# Varying a helical minibinder against holo-[acyl-carrier-protein] synthase

## The starting design

The starting design was a 63-residue minibinder that laid two helices across a group of β-strands in its target, bacterial holo-[acyl-carrier-protein] synthase. All complexes described here were modeled, and the binding outcomes are predictions drawn from them rather than measurements.

Target sequence: MSETIERTYPITEGPTPILPSLGIDMVEVDRISKHLRDDHFLNRIFTENERYECEGRAKPEECFAARWAAKEAMAKALGTGIGKYLNFKDVEVINIPGKGPCIRMHGHFAQFPMLTKLSLTHTRTTGAAVVMVFPGSDDER

Starting binder sequence: MKKLTKTQKYSLAIGIARLAYVQEELERSGKGTPELDQVIDAIMDEIDQMLEESEAADDEDDQ

Computed backbone of the complex, before any changes:
Amino acid sequence: MSETIERTYPITEGPTPILPSLGIDMVEVDRISKHLRDDHFLNRIFTENERYECEGRAKPEECFAARWAAKEAMAKALGTGIGKYLNFKDVEVINIPGKGPCIRMHGHFAQFPMLTKLSLTHTRTTGAAVVMVFPGSDDER
Amino acid sequence: MKKLTKTQKYSLAIGIARLAYVQEELERSGKGTPELDQVIDAIMDEIDQMLEESEAADDEDDQ
Repeated sequence: MSETIERTYPITEGPTPILPSLGIDMVEVDRISKHLRDDHFLNRIFTENERYECEGRAKPEECFAARWAAKEAMAKALGTGIGKYLNFKDVEVINIPGKGPCIRMHGHFAQFPMLTKLSLTHTRTTGAAVVMVFPGSDDER
Repeated sequence: MKKLTKTQKYSLAIGIARLAYVQEELERSGKGTPELDQVIDAIMDEIDQMLEESEAADDEDDQ
């Protein structure tokens, strides 16, 4: 006996990610440079951990630009943009020893098992990021 | 997680194809940059390595 496939349980109100997905973005360093002393601007986009990481570097604006690009790329990958279901701080770039920068999700999308791959880089003028998101495994935590 | 499921392998292969397509579209549209090429190449290389390692693990399980 076959049955119509449907979602057995609502997960939450709001969008469910359609995977696999990808997002790409670039952020000009100059969009950050003029705001390096603006706590309100930086706190709207970056977590305390991200600020701590970037502000400890010789060129914090390059670090911020790459992380902003990663947040935008993730938002494109998820298809929602920054808004009701995804804030800038819901996409957190963290450094894992031995693995480098990775994405930690907060908020609505943190509930979904996702394997997220991040690549980012920066120059004096540009931060760039690519994000790929694949289905995760509930059995592999 | 010691190795990838069949669904995960399929998803990763689709990911490589999408990345290659996006890279070609960026070049054709004049929007490509060395920075974008670098990050796209790096993530495609990472995915290739994941698939290669998964194939090796599958072979050992067949022993």

On binder helix 1, Ser11 and Arg18 met target Pro20, Leu12 rested on target Phe134, and Leu19 and Val22 covered target Leu22, Ile24 and Met132. Helix 2 ran from Glu35, beside target Thr121 and Thr123, to Glu46 and Met50, beside target Lys117. Along the way, binder Leu36, Val39, Ile40, Ile43 and Ile47 presented a hydrophobic face to the strands.

Each round mutated the best design so far, the incumbent, and was judged against it.

## Round 1: Glu46Tyr

The model output for Glu46Tyr was impaired binding to the target. Binder Glu46, on helix 2, had lain against target Lys117 and formed a salt bridge with it. A neutral tyrosine cannot replace that charge pairing, which may explain the loss, although the variant could not be placed reliably enough to tell. The starting design stayed the incumbent.

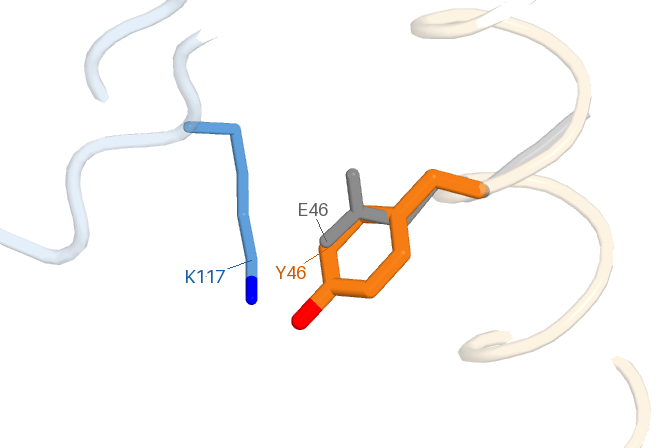
Glu46Tyr beside target Lys117, with the old side chain in gray, the new one in orange and the target in blue. Only one of the repeated predictions is pictured each time, with dashes for its possible hydrogen bonds; a bond that most other predictions lack is treated as absent in the text.

## Round 2: Ser11Ile and Arg18Val

For predicted binding, Ser11Ile with Arg18Val was harmful. On binder helix 1, Ser11 had touched target Pro20, and Arg18 had hydrogen-bonded to that proline's backbone. A valine side chain has neither arginine's reach nor its hydrogen-bond donors. The variant's position was uncertain, however, and neither mutation could be blamed alone. Both were dropped.

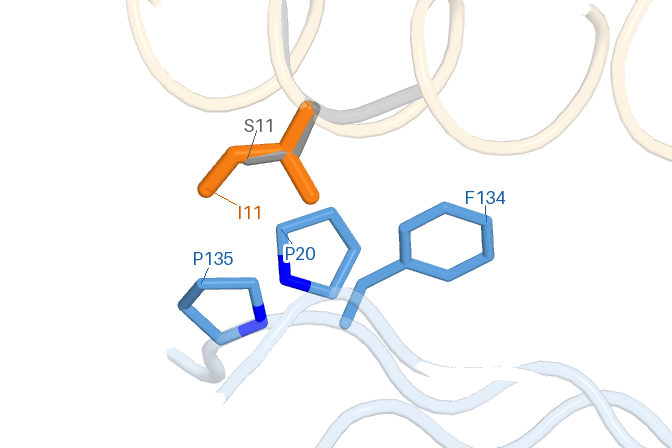
Ser11Ile with target Pro20, Phe134 and Pro135.

## Round 3: Ser11Arg and Met50Gln

In the variant with Ser11Arg and Met50Gln, the binder's modeled hold on the target was essentially unchanged. Binder Arg11 kept the contact with target Pro20 and added hydrogen bonds to the target backbone at Ile18 and Pro20. On helix 2, Gln50 lay against target Phe134, whereas methionine had met target Lys117. The effects may have canceled, or both may have been small. Neither mutation was kept.

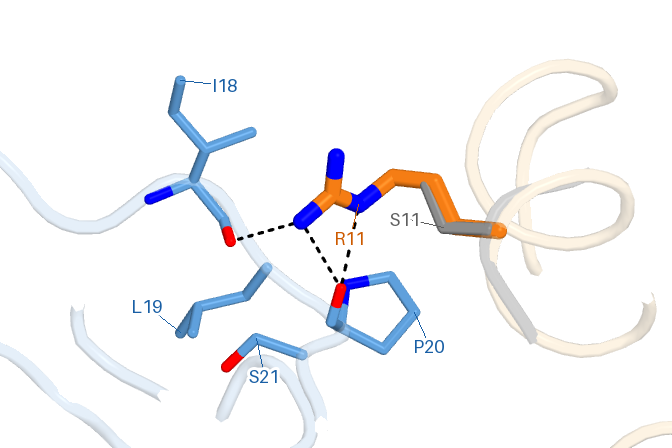
Ser11Arg with target Ile18, Leu19, Pro20 and Ser21.

## Round 4: Leu19Ser and Val22Tyr

The prediction for Leu19Ser with Val22Tyr was impaired binding. Binder Leu19 had covered target Leu22 and Met132, while binder Val22 had met target Ile24. Serine would leave hydrophobic surface uncovered, and tyrosine might crowd a site that had housed a small side chain. No dependable complex emerged to support either explanation, and the pair was discarded.

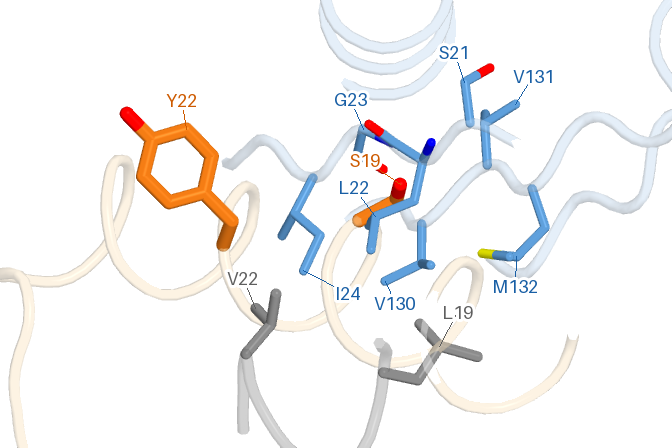
Leu19Ser and Val22Tyr among target residues including Leu22, Ile24, Val130 and Met132.

## Round 5: Leu12Tyr and Gly15Ile

Combining Leu12Tyr with Gly15Ile was harmful to computed binding. On binder helix 1, Leu12 had leaned on target Phe134, and Gly15 had only grazed target Met132 and Phe134. A branched side chain in place of glycine could push the helix away, and tyrosine's hydroxyl could be costly to bury. The variant's placement was unresolved, and the incumbent stood.

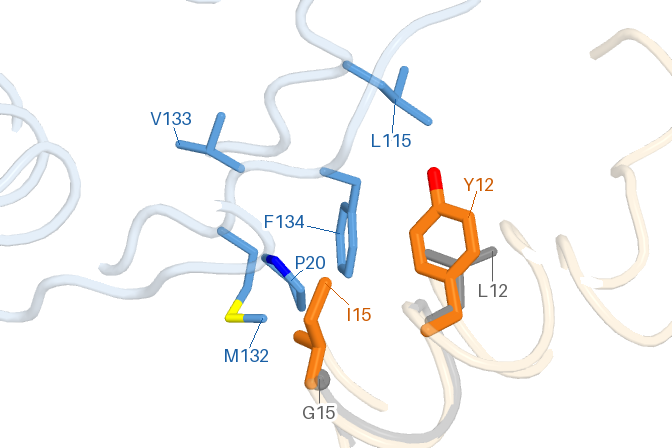
Leu12Tyr and Gly15Ile near target Pro20, Leu115, Met132 and Phe134.

## Round 6: Ile40Val and Ile47Tyr

With Ile40Val and Ile47Tyr, the binder's predicted hold was weaker. These helix 2 isoleucines had contacted target Ile24 and Phe134, respectively. Shortening one while enlarging the other plausibly made the hydrophobic face fit less evenly, but the modeled arrangement was too uncertain to show this. Neither was carried forward.

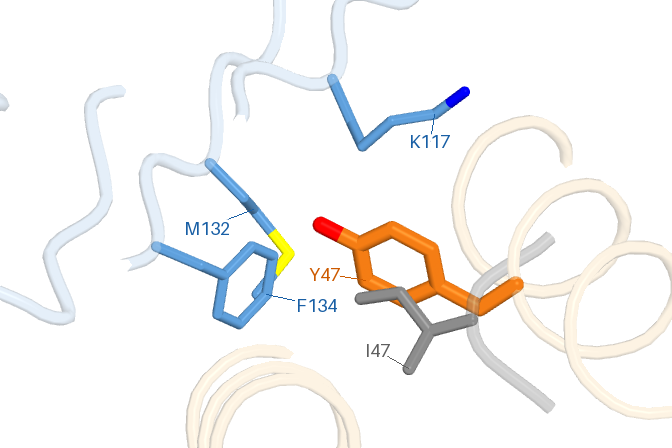
Ile47Tyr with target Lys117, Met132 and Phe134.

## Round 7: Glu35Ser

Modeling Glu35Ser gave impaired binding. Binder Glu35, early in helix 2, had rested against target Thr121 and Thr123 without forming a salt bridge. Serine was perhaps too short to reach them, since a charged residue can contribute through its length as well as its charge. The variant had no well-defined position and was set aside.

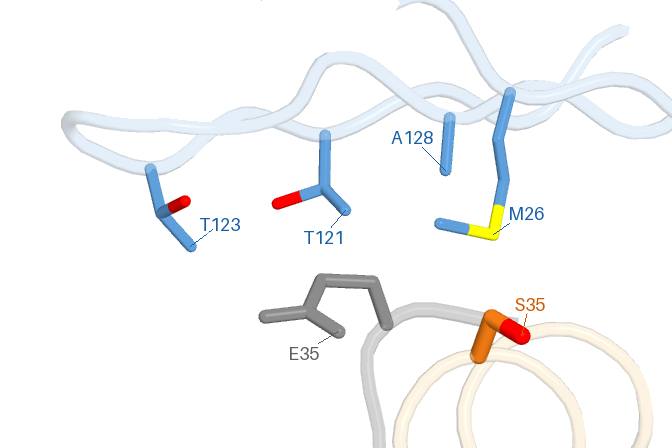
Glu35Ser with target Met26, Thr121, Thr123 and Ala128.

## Round 8: Leu19Ile and Leu36Phe

For predicted binding, Leu19Ile with Leu36Phe was detrimental. Binder Leu19 had sat against target Leu22 and Met132, and binder Leu36 against target Met26. Both replacements were hydrophobic, which suggests that shape mattered: isoleucine branches nearer the backbone, and phenylalanine is broad and flat. Their new contacts could not be trusted, and both leucines stayed.

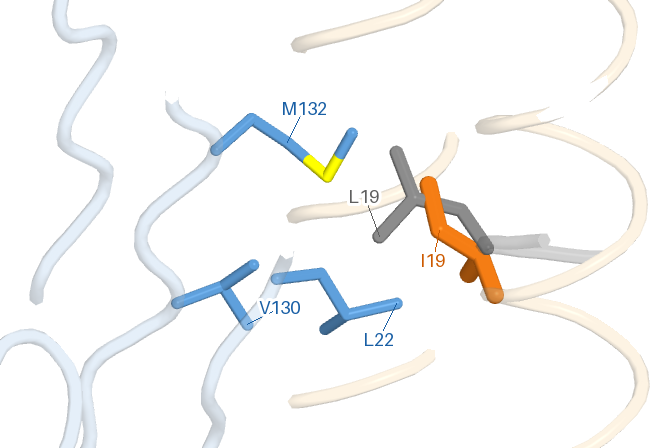
Leu19Ile with target Leu22, Val130 and Met132.

## Round 9: Leu36His

In the Leu36His variant, the computed hold on the target was weaker. The flexible, nonpolar side chain of target Met26 probably suited binder Leu36 better than it did a polar ring. The variant found no convincing placement and was rejected, but it showed that position 36 was sensitive on its own.

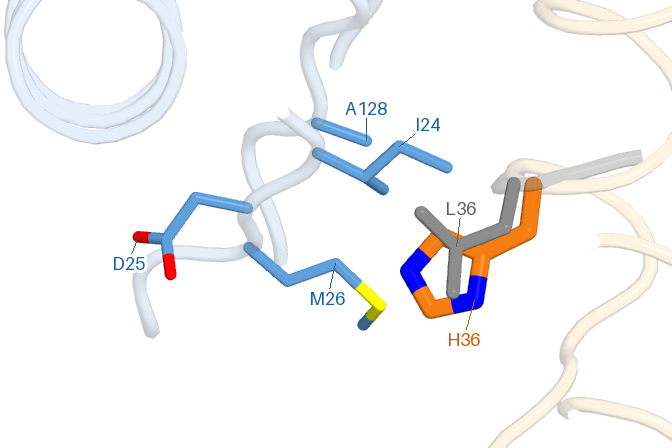
Leu36His with target Ile24, Asp25, Met26 and Ala128.

## Round 10: Gly15Ala

The model output for Gly15Ala was poorer binding. Binder Gly15 had made only glancing contact with target Met132 and Phe134, yet one added methyl group left the complex ill defined. Together with round 5, this suggested that the lack of a side chain let helix 1 approach the strands closely. Glycine was retained.

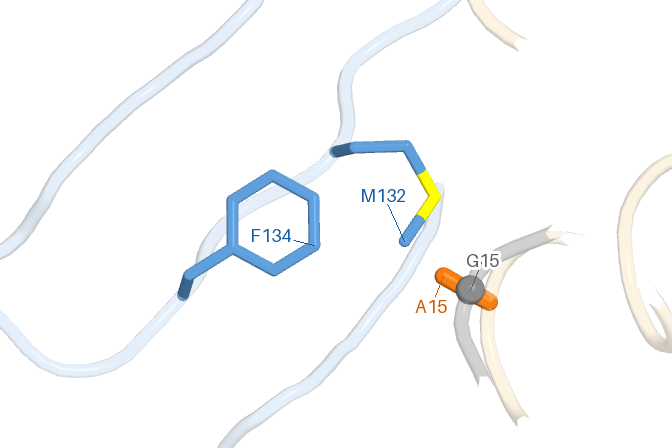
Gly15Ala with target Met132 and Phe134.

## Round 11: Val22Asp

Val22Asp was predicted to harm binding. Binder Val22 had made a nonpolar contact with target Ile24. Aspartate would bring a charge to that hydrophobic surface, and it also favors helices poorly. With no reliable structure for the variant, these reasons remained inferences, and the starting design was still the incumbent.

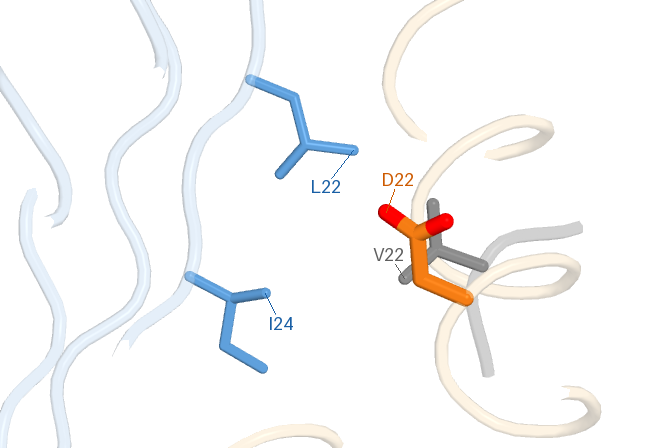
Val22Asp with target Leu22 and Ile24.

## Round 12: Leu12Phe

In the Leu12Phe variant, the binder's predicted hold was far stronger. Binder Phe12 kept the contact with target Phe134 and also reached target Leu115. Nearby, binder Thr7 and Ser11 came against target Pro135, and binder Gln8 hydrogen-bonded to its backbone, while binder Leu19 lost touch with target Leu22.

The longer nonpolar side chain apparently fitted this patch better and helped seat the start of helix 1 against the target loop. The similar tyrosine in round 5 may have been undermined by its hydroxyl or by the accompanying Gly15Ile. The Leu12Phe variant became the incumbent.

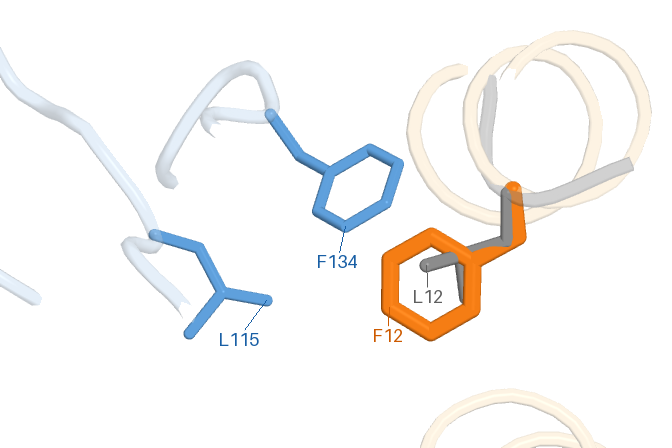
Leu12Phe with target Leu115 and Phe134.

## Round 13: Gln8Phe and Glu46Trp

The prediction for Gln8Phe with Glu46Trp was severely impaired binding. Binder Gln8 had hydrogen-bonded to the backbone of target Pro135, and binder Glu46 had paired with target Lys117. The aromatic replacements could not reproduce those side-chain interactions, so each helix probably lost a polar anchor. The variant could not be positioned with any certainty and was dropped.

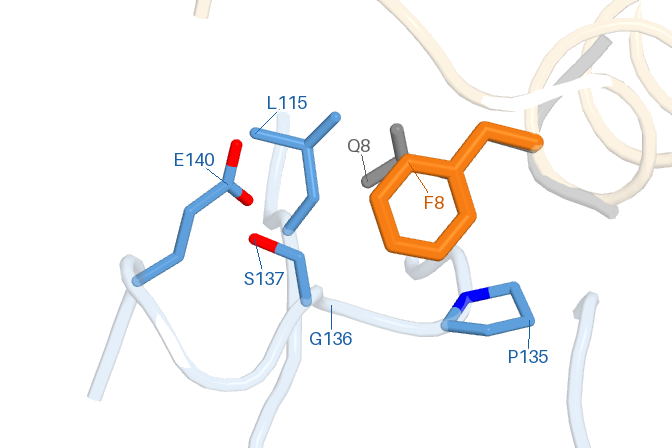
Gln8Phe with target Leu115, Pro135, Gly136, Ser137 and Glu140.

## Round 14: Thr7Leu and Val39Leu

For modeled binding, Thr7Leu with Val39Leu was beneficial. Binder Leu7 stayed against target Pro135, offering its ring a more hydrophobic partner. Binder Leu39 preserved valine's backbone hydrogen bond to target Ser119 and its contacts with target Ser119, Leu120, Thr121 and Val130, while extending to Ala128 and Ala129.

Elsewhere, binder Leu19 regained target Leu22, and binder Ile43 met target Ser119. Binder Val22 and Thr33 parted from target Ile24 and Met26, respectively, and binder Gln38 lost a hydrogen bond to target Thr121. Added hydrophobic burial may have outweighed these losses, though neither mutation could be credited alone. Both entered the incumbent.

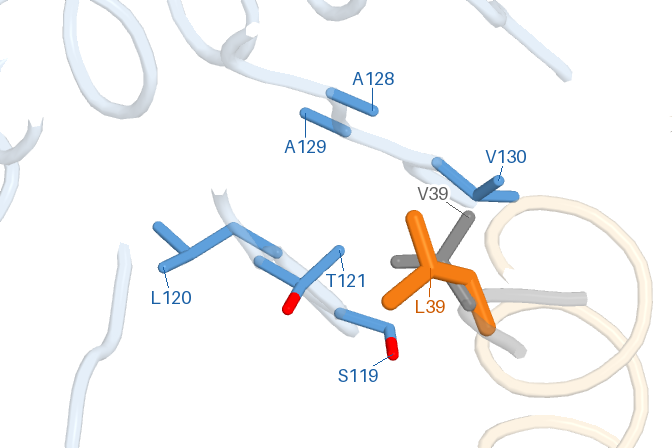
Val39Leu with target Ser119 to Thr121 and Ala128 to Val130.

## Round 15: Phe12Leu and Leu39Val

With Phe12Leu and Leu39Val, the computed hold was far weaker. Binder Leu12 retained target Phe134 but not Leu115, and binder Val39 no longer reached target Ala128 and Ala129. Binder Ile14 also lost contact with target Pro20.

Gains elsewhere apparently did not compensate: binder Lys2 formed a salt bridge with target Glu140, binder Thr33 returned to target Met26, and binder Gln38 recovered its hydrogen bond to target Thr121. The round 14 design remained the incumbent.

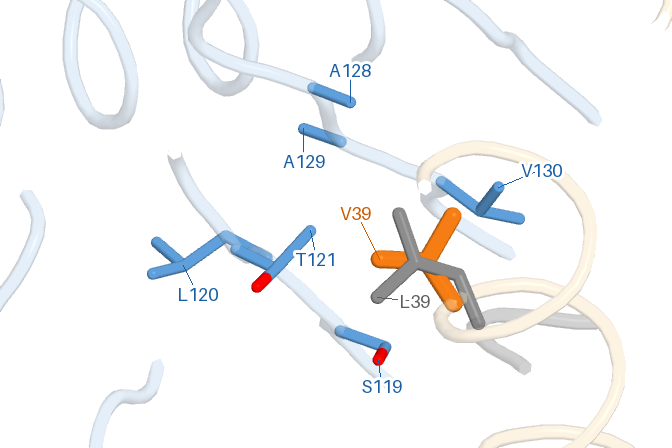
Leu39Val with target Ser119 to Thr121 and Ala128 to Val130.

## Round 16: Lys2Asn and Leu39Asn

Modeling Lys2Asn with Leu39Asn gave greatly impaired binding. Binder Lys2, in a loop, had no consistent partner in the incumbent, whereas binder Leu39 had nestled among target strand residues including Leu120, Ala128 and Val130. A polar amide at that site was the likelier cause, but the mutations were not separated and the variant's placement was doubtful. Neither was kept.

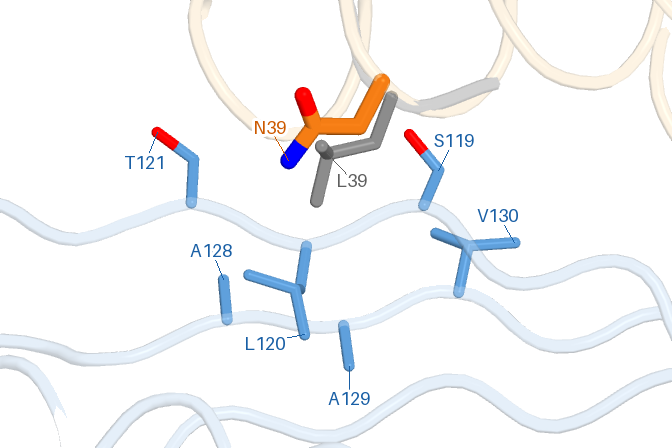
Leu39Asn with target Ser119 to Thr121 and Ala128 to Val130.

## Round 17: Phe12Met and Leu39Val

For predicted binding, Phe12Met with Leu39Val was beneficial. Binder Met12 contacted target Phe134 without reaching Leu115, and binder Val39 gave up target Ala128 and Ala129 while keeping its backbone hydrogen bond. Binder Leu19 gained target Val130, binder Thr33 regained target Met26, and binder Gln38 again hydrogen-bonded to target Thr121. Binder Val22 and Ile43 lost target Leu22 and Ser119, respectively.

This variant differed from that of round 15 only at position 12, so methionine was strongly favored over leucine in this setting. The contacts did not explain why, since both touched target Phe134, but an unbranched, flexible chain may fit the ring better. Both mutations were carried forward.

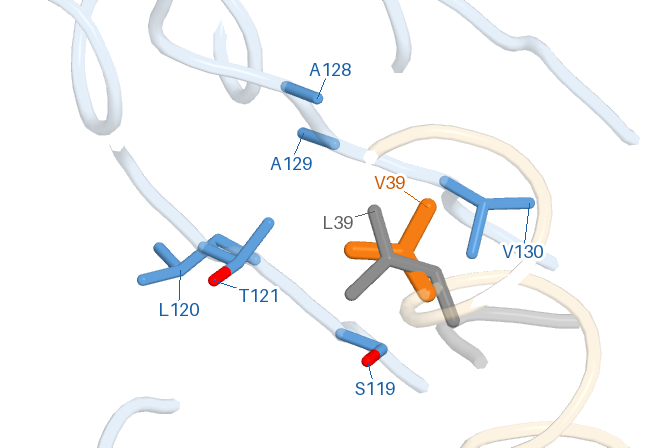
Leu39Val beside target Ser119, Leu120, Thr121, Ala128, Ala129 and Val130.

## The resulting design

The round 17 variant was the best overall, with a confidently modeled interface and far better predicted binding than the starting design. It differed from the start only by Thr7Leu and Leu12Met.

Final binder sequence: MKKLTKLQKYSMAIGIARLAYVQEELERSGKGTPELDQVIDAIMDEIDQMLEESEAADDEDDQ

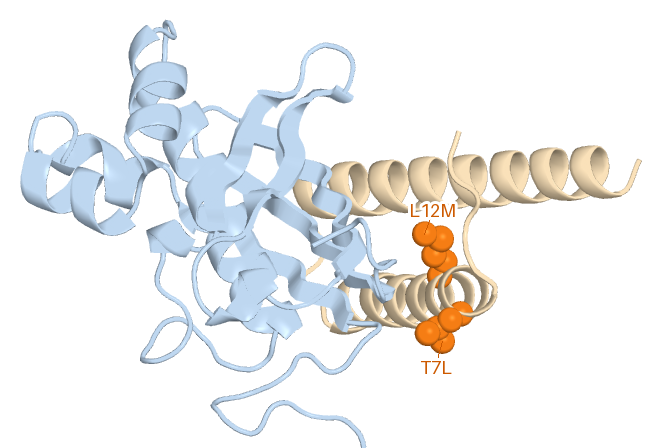
The whole final complex, with the target in pale blue, the binder in pale orange and the side chains from Thr7Leu and Leu12Met as orange spheres.

## What this target wants from a binder

The predictions favored a closely fitted hydrophobic face over the target's strands. The clearest gains came at binder position 12, where methionine or phenylalanine suited target Phe134 better than leucine did. Aliphatic side chains at binder positions 19, 36, 40, 43 and 47 covered target Leu22, Ile24, Met26, Val130, Met132 and Phe134. Binder position 39 accommodated valine or leucine, with a backbone hydrogen bond to target Ser119.

Around that core, the favored design had binder Leu7 against target Pro135, and binder Gln8 and Arg18 hydrogen-bonded to the target backbone at Pro135 and Pro20. Binder Glu35 lay along target Thr121 and Thr123, and binder Glu46 paired with target Lys117.

The predictions argued against enlarging binder Gly15, shortening Glu35 to serine, exchanging Glu46 for an aromatic residue, or placing aspartate at position 22 or histidine at 36. Polar side chains at binder positions 19 and 39 also looked unfavorable, though they were tried only alongside other mutations.